# A minibinder against the UmuC domain of DNA polymerase IV

The target is the UmuC domain of DNA polymerase IV from *Sulfurisphaera tokodaii*.

Target sequence: ILFVDFDYFFAQVEEVLNPQYKGKPLIVCVYSGRNEKSGAVATANYEARKLGVKAGMPISRAMELAPNAIFVPMHKEVYTEVSNRIMSIISSYSDKIEIASIDEAYIDITSKVKNFEEAIELGKKLKREIMEKEKITVTVGIAPNKVFAKIIADRVKPNGLGVVKPEEIEEFIKSIDIDEVPGVG

Starting binder sequence: SYEDILTTLRIVFYILRQNRHKITEPGDKRVYRQARRLLRRMERGEGRAPEHEPEIMRILRLAYRVARKVQ

Predicted structure:
């Protein structure tokens, strides 16, 4: 299984469209409509995350943590269009694709590669093609199943590539914190 | 899916085993035994993942409680 996670996706799309945002704390917001402080953070780039800003956080709290950050409204229709183009690229790498969300997909590459070394090269090629065509960095996790692929991707993001080989599974399990298990609230 | 739940249960049960000394209450011991039994059944292909959702949640809650790191 090869897992793809688009790095801080909404904020990265905003950076692509507005290069002047790069290198500055950037926060994509869902406003409730009452005023500039009403609503929640949808996504923050890593500069903003270093200041403690997190998805789901009230905008008023994010303003306290990062008063000089760039706050932009969500443009979900734009992000959806970019996502669809990236998903089309990903789907060219396997017939068996599972689109998990706007910024996550799994592909079964078992029939496309002979070994994990070829899987790594396929992952590198996919990352390059997405960067060339859409200017988006992504993180790739490669593992025998979806759960391990997601866990290793979460560890190596942003702009990473991580691998868990079958012979490494037992040792990998020993290293997993309960907070890393998908679906744990 | 069945495979995802099986993989998750393998991870969670390993965590429970490593923290077995913290599992002292009768109710918690029951959940530990349930986790072991469910894992054995699913490894043999006998389990039905959807029918075990409440049991899985109890197992996850126990694992979270006993594995929590002190800061």
């Amino acid at each position: 299984i090869l897992f793809v996670d688009f790095d801080y996706f909404f904020a990265q799309v905003e950076e692509v469209l507005n290069p002047q945002y790069k290198g500055k704390p950037l926060i994509v917001c869902v406003y409730s409509g009452r005023n500039e402080k009403s609503g929640a953070v949808a996504t923050a780039n890593y500069e903003a995350r270093k200041l403690g800003v997190k998805a789901g956080m009230p905008i008023s709290r994010a303003m306290e943590l990062a008063p000089n950050a760039i706050f932009v409204p969500m443009h979900k229709e734009v992000y959806t269009e970019v996502s669809n183009r990236i998903m089309s690229i990903i789907s060219s790498y396997s017939d068996k694709i599972e689109i998990a969300s706007i910024d996550e997909a799994y592909i079964d590459i078992t029939s496309k590669v002979k070994n994990f070394e070829e899987a790594i090269e396929l992952g590198k090629k996919l990352k390059r093609e997405i960067m060339e065509k859409e200017k988006i960095t992504v993180t790739v996790g490669i593992a025998p199943n979806k759960v391990f692929a997601k866990i290793i991707a979460d560890r190596v993001k942003p702009n990473g590539l991580g691998v868990v080989k079958p012979e490494e599974i037992e040792e990998f399990i020993k290293s997993i914190d309960i907070d890393e298990v998908p679906g744990v609230g | 899916s069945y495979e995802d739940i099986l993989t998750t249960l393998r991870i969670v049960f390993y965590i429970l085993r490593q923290n077995r000394h913290k599992i002292t209450e009768p109710g918690d011991k029951r959940v530990y035994r349930q986790a072991r039994r469910l894992l054995r059944r699913m490894e043999r292909g006998e389990g039905r993942a959807p029918e075990h959702e409440p049991e899985i949640m109890r197992i996850l809650r126990l694992a979270y409680r006993v594995a929590r790191k002190v800061q």

Every structure and outcome described here is a prediction, and none rests on measurement.

## Helix 1 and its surroundings

Round 1 introduces Tyr2Trp/Arg17Glu into the binder, and the pair ranks about level with the starting design. Neither helix 1 position holds a lasting contact with the target before or after mutation, which probably explains the indifference. The starting design remains the baseline, the best design so far and the parent of the next variant.

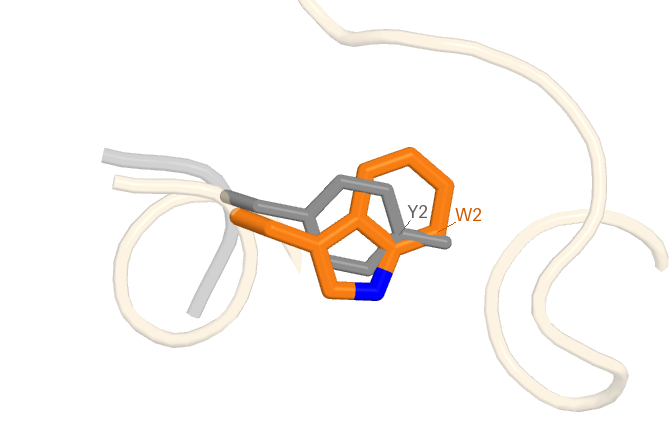
Tyr2Trp, with the old side chain in gray and the new in orange; target residues, blue in close-ups, are too distant to appear here. Throughout, dashed lines are the polar contacts of just the one model drawn; the discussion ignores those that don't recur across predictions.

In round 2, Ile11Tyr/Tyr14Asp is predicted to destabilize the complex. In the baseline, binder Ile11 rests against target Phe148 and Ile176, and binder Tyr14 against target Ile173 and Lys174. The variant cannot be placed reliably on the target. A bulky ring may crowd the first site, or a short, charged aspartate may fail to cover the second, but the effects cannot be separated. Both mutations are dropped.

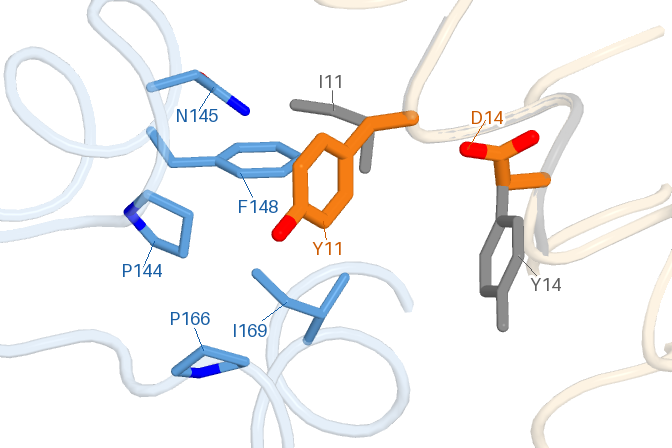
Ile11Tyr/Tyr14Asp, with the old binder overlaid on the new pose, near target Pro144, Asn145, Phe148, Pro166 and Ile169.

## Helix 3 and target Ile178, Asp179 and Val184

Leu60Asn/Tyr64Val, in round 3, ranks better and becomes the baseline. Binder Leu60 lies against target Val184, whereas Asn60 has no stable partner. Binder Val64 keeps the tyrosine's contact with target Ile178 and also reaches Val184, while binder Gln71 gains a hydrogen bond to the Ile178 backbone. Helix 3 may be settling more favorably on this nonpolar patch, though this comparison alone credits neither mutation.

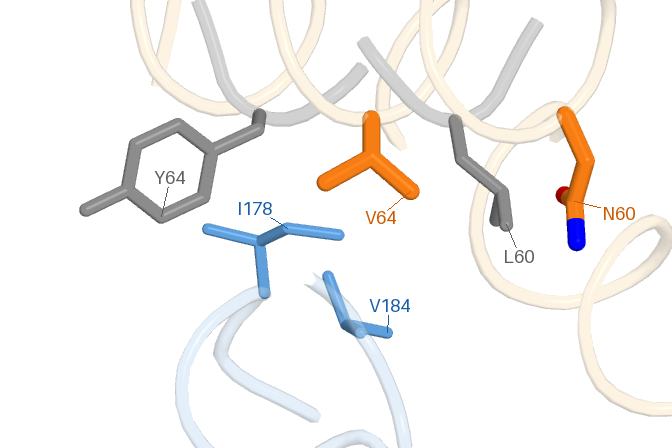
Leu60Asn/Tyr64Val, with the old binder overlaid on the new pose, beside target Ile178 and Val184.

Round 4 tests Arg68Lys, which leaves the ranking essentially unchanged. The binder's arginine touches target Ile178 and Val184 and forms a salt bridge with Asp179; lysine keeps only the Ile178 contact. Binder Val64 also loses Ile178, but binder Arg10 and Ile11 pick up target Ile173, perhaps in compensation. Arg68 stays.

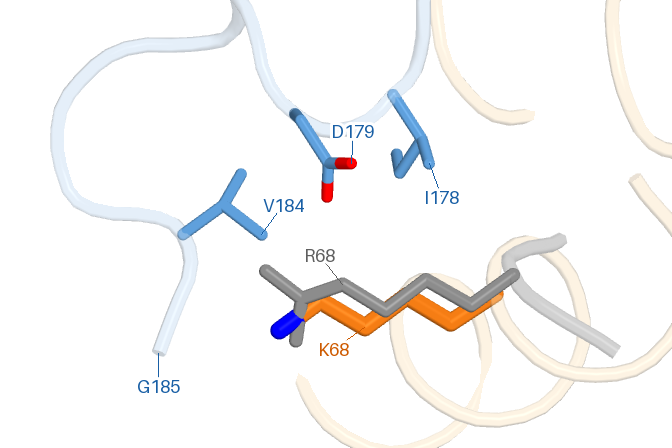
Arg68Lys beside target Ile178, Asp179, Val184 and Gly185.

In round 5, Val64Tyr is predicted to boost binding slightly and is carried forward. Both side chains meet target Ile178 and Val184, so the small advantage may come from the ring covering them more broadly. The baseline now differs from the start only by Leu60Asn, which ties the net gain so far to that mutation.

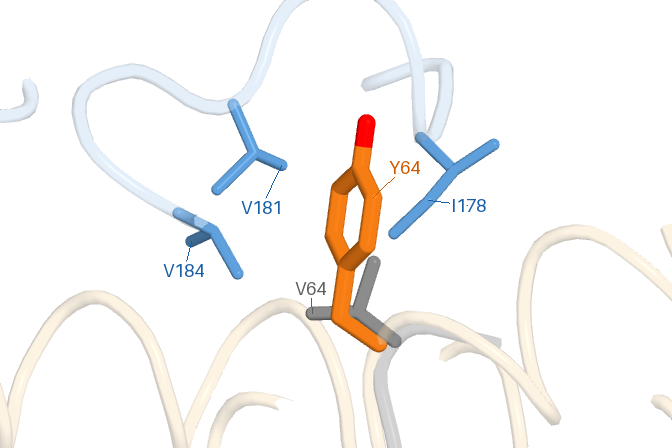
Val64Tyr beside target Ile178, Val181 and Val184.

Round 6 applies Arg68Lys with Tyr64 in place, and the variant ranks worse. Lysine preserves both the contact with target Ile178 and the salt bridge to Asp179, so the local contacts do not explain the decline. Binder Tyr64 and Gln71 even gain contacts. On helix 1, however, binder Thr7 loses its hydrogen bond and packing with target Asn145, and binder Asp4 leaves target Val147, which may be the cost. The baseline keeps arginine.

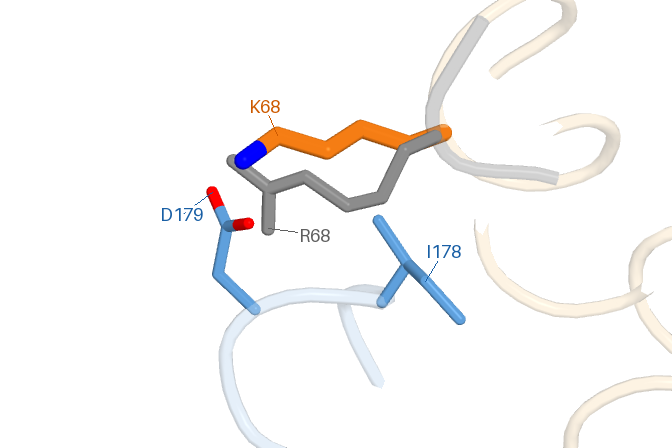
Arg68Lys with target Ile178 and Asp179.

Pro54Arg, in round 7, makes no appreciable difference to predicted binding and is not retained. Neither residue engages the target from this helix 3 position. Binder Asn60 and Arg61 come against target Val184, and binder Arg10 against target Ile173, showing that added contacts need not improve a design.

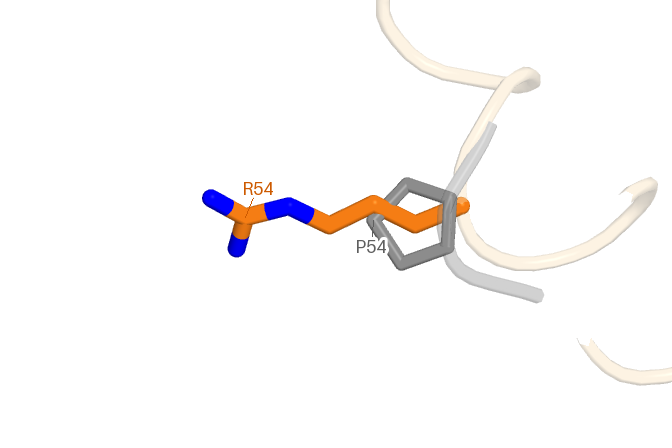
Pro54Arg, with no target residue near enough to draw.

## The target's Asn145 and Val184 loops

Round 8 combines Thr7Ile/Thr8Lys/Arg68Leu and is predicted to diminish binding. Binder Ile7 still sits against target Asn145, Val147 and Phe148, but lacks the hydroxyl for threonine's hydrogen bond to Asn145. Where binder Thr8 only grazes the surface, Lys8 lies along target Val147, Val181 and Pro182 and hydrogen-bonds to the Pro182 backbone.

On helix 3, Leu68 gives up target Ile178 and the Asp179 salt bridge, and binder Gln71 also releases Ile178. The lost polar interactions plausibly outweigh whatever Lys8 adds, although no single mutation can be blamed. None is kept.

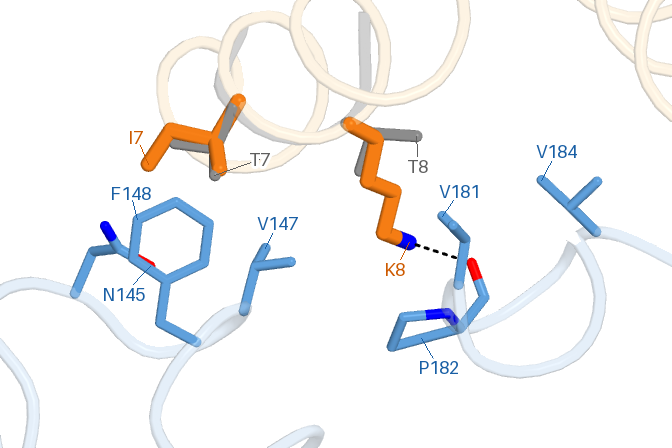
Thr7Ile/Thr8Lys among target Asn145, Val147, Phe148, Val181, Pro182 and Val184.

With Arg17Glu/His52Tyr/Asn60Leu, round 9 ranks far worse, and the baseline stands. Binder positions 17 and 52 stay out of the interface. Leu60 settles onto target Val184, which Asn60 only brushes, while binder Tyr64 loses Val184 and binder Ala67 and Arg68 lose target Ile178. New contacts elsewhere, including a salt bridge from Arg68 to target Asp177, do not rescue the design. Leucine may compete with Tyr64 for the same surface, though the other mutations could contribute.

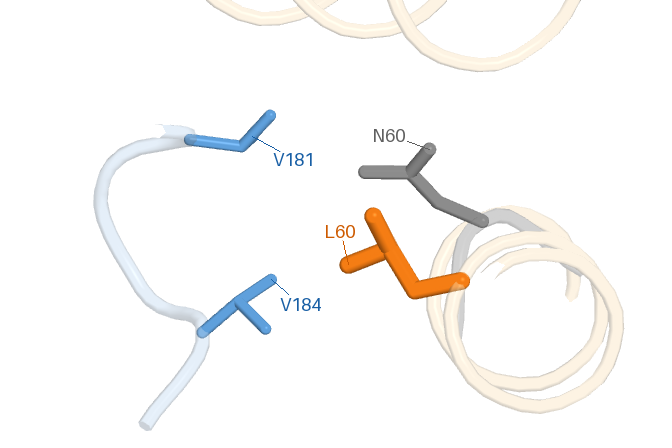
Asn60Leu, with the old binder overlaid on the new pose, beside target Val181 and Val184.

In round 10, Thr7Val/Gly27Asp/Asn60Leu is predicted to destabilize the complex severely and is discarded. Valine matches threonine's shape and keeps its packing, but cannot make the hydrogen bond to target Asn145. Binder position 27 has no regular target partner in either form. Leu60 again takes up target Val184, while binder Arg68 and Gln71 lose target Ile178. As in round 9, leucine at 60 accompanies poorer coverage of Ile178.

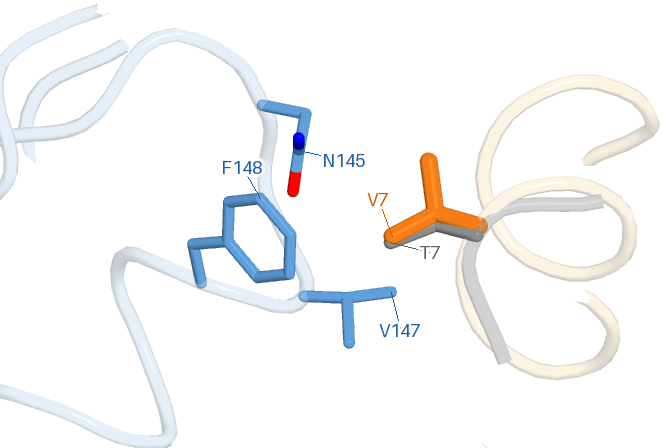
Thr7Val beside target Asn145, Val147 and Phe148.

Round 11 tests Gly27Asp alone, and it ranks on a par with the baseline, which keeps glycine. This helix 2 position remains outside the interface, so the fall in round 10 more likely stems from Thr7Val, Asn60Leu or both. Binder Arg68 loses its packing and Gln71 its hydrogen bond with target Ile178 here too, so those losses need not be costly in themselves.

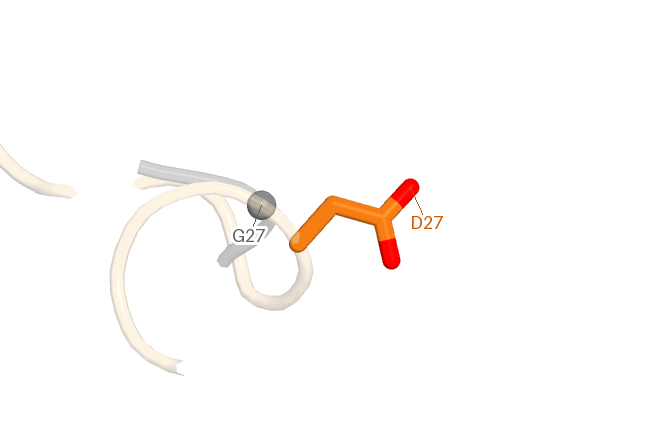
Gly27Asp, with no target residue within drawing distance.

Asp4Ile/Thr7Ile/Tyr64Ile, in round 12, is predicted to diminish binding sharply and is rejected. No trustworthy arrangement of the complex emerges, so the new contacts are unknown. Isoleucine can reproduce neither the salt bridge from binder Asp4 to target Lys146 nor the hydrogen bond from binder Thr7 to target Asn145, and it offers target Ile178 and Val184 less surface than tyrosine. Any of these could matter; nonpolar character alone appears insufficient.

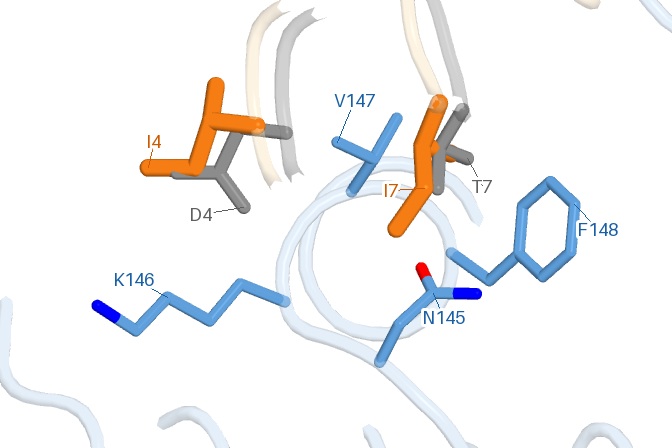
Asp4Ile/Thr7Ile near target Asn145, Lys146, Val147 and Phe148.

## The binder's periphery and the contacts at target Asp179 and Lys146

Round 13 brings Arg20Val/Ala49Gly, with little effect on the ranking. Neither binder position, one in helix 1 and one in a loop, contacts the target consistently. Helix 3 gains contacts with target Val184 and Gly185, while binder Thr7 loses its packing against target Asn145 but keeps the hydrogen bond. The baseline is unchanged.

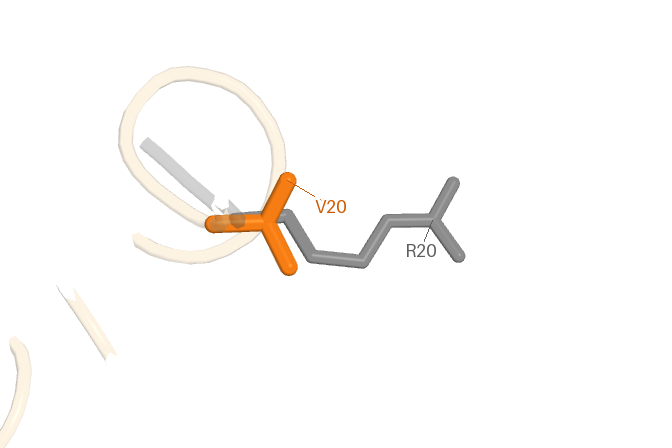
Arg20Val, with no target residue close enough to show.

In round 14, Ile56Gln/Leu62Lys/Arg68Lys is predicted to stabilize the complex, and all three mutations enter the baseline. Binder Lys68 meets target Ile178 and pairs with Asp179 just as arginine does, and binder positions 56 and 62 have no persistent target partner before or after. The contacts therefore do not explain the gain. One possibility is that polar, helix-friendly side chains suit these helix 3 sites better than nonpolar ones.

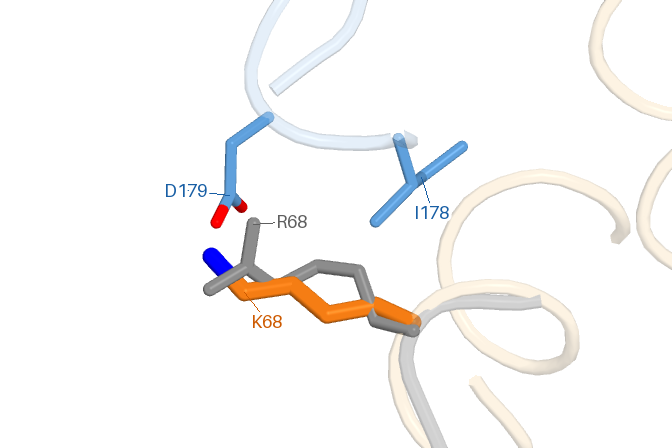
Arg68Lys next to target Ile178 and Asp179.

Round 15 places Pro54Arg in this new baseline, where it ranks worse. Position 54 still lies off the interface, yet binder Thr7 loses both its hydrogen bond and its packing with target Asn145. The same loss accompanies the decline in round 6, suggesting that this interaction matters, although how position 54 affects it is unclear. Proline stays.

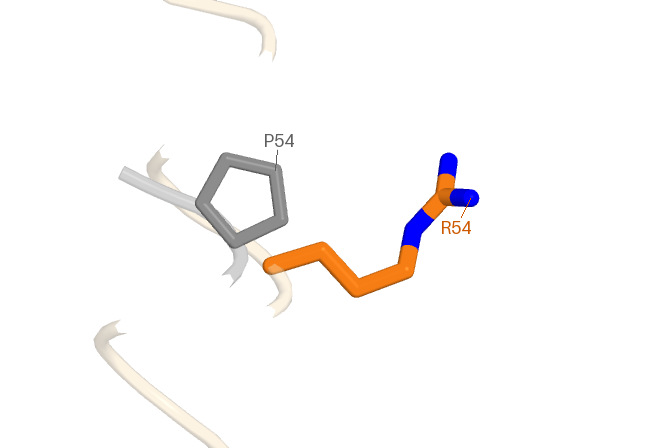
Pro54Arg, too far from the target for any of its residues to be drawn.

The mutations of round 16, Asp4Glu/Thr8Ser, are predicted to diminish binding and are not adopted. Binder Glu4 retains the salt bridge to target Lys146 and the contact with Val147. In this baseline binder Thr8 nestles against target Val147, Val181 and Val184, whereas serine merely skims the first two. Loss of threonine's methyl group is a plausible cause, despite new contacts elsewhere with Val181 and Val184, but the longer acid at position 4 may share the blame.

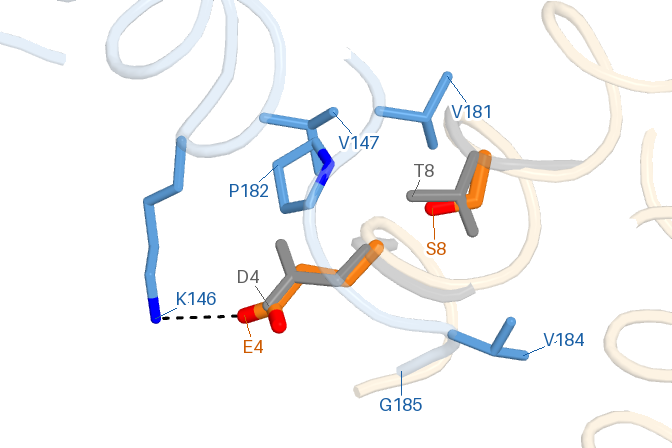
Asp4Glu/Thr8Ser among target Lys146, Val147, Val181, Pro182, Val184 and Gly185.

Round 17 makes the single mutation Lys68Arg and ranks about the same, so lysine remains. Either side chain touches target Ile178 and bridges to Asp179. Their equivalence here suggests that the gain in round 14 comes from Ile56Gln, Leu62Lys or the two together.

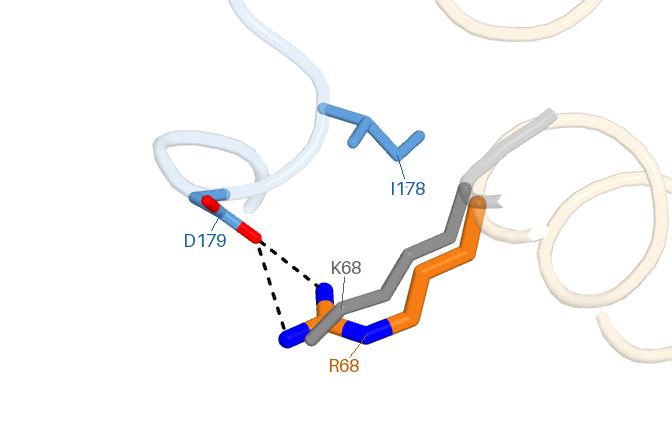
Lys68Arg beside target Ile178 and Asp179.

## The interface as a whole

The best design is the baseline from round 14, which carries Ile56Gln/Leu60Asn/Leu62Lys/Arg68Lys relative to the start. It ranks far better than the starting design, and its interface is predicted with moderate confidence.

Final binder sequence: SYEDILTTLRIVFYILRQNRHKITEPGDKRVYRQARRLLRRMERGEGRAPEHEPEQMRINRKAYRVAKKVQ

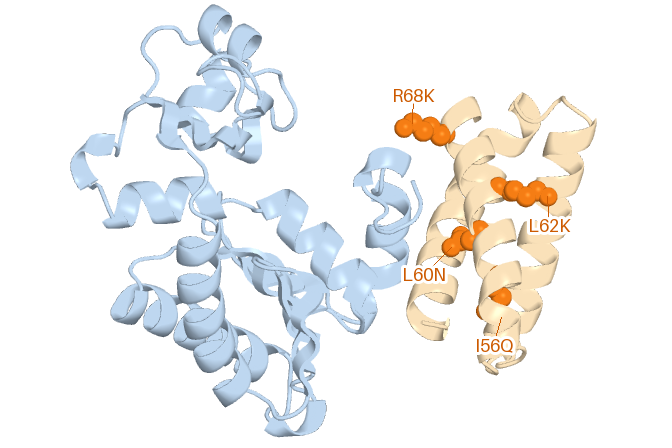
The final complex, with the target in pale blue, the binder in pale orange and the side chains that differ from the start as orange spheres.

The predictions favor a binder that covers the target's nonpolar surface with two helices and supplies polar partners around it. On helix 1, they favor Asp4 opposite target Lys146, the hydroxyl of Thr7 at target Asn145, and Thr8 against target Val147, Val181 and Val184. Binder Ile11, Tyr14 and Ile15 provide aliphatic and aromatic cover for target Phe148, Ile173, Ile176 and Ile178. Support for these choices comes from contacts and combined mutations, and Ile15 is never varied.

On helix 3, binder Tyr64, Ala67, Lys68 and the adjoining Gln71 gather around target Ile178. Tyrosine is slightly preferred to valine at 64. Position 68 offers target Asp179 a positive charge, with arginine matching or outranking lysine depending on the background. Asparagine is favored over leucine at 60, even though it touches the target less, and the polar pair at 56 and 62 appears to help from outside the interface.

The predictions argue against restoring Leu60, and against combinations that make positions 4, 7 or 68 nonpolar, lengthen Asp4 while shrinking Thr8, or enlarge Ile11 while putting an acid at 14.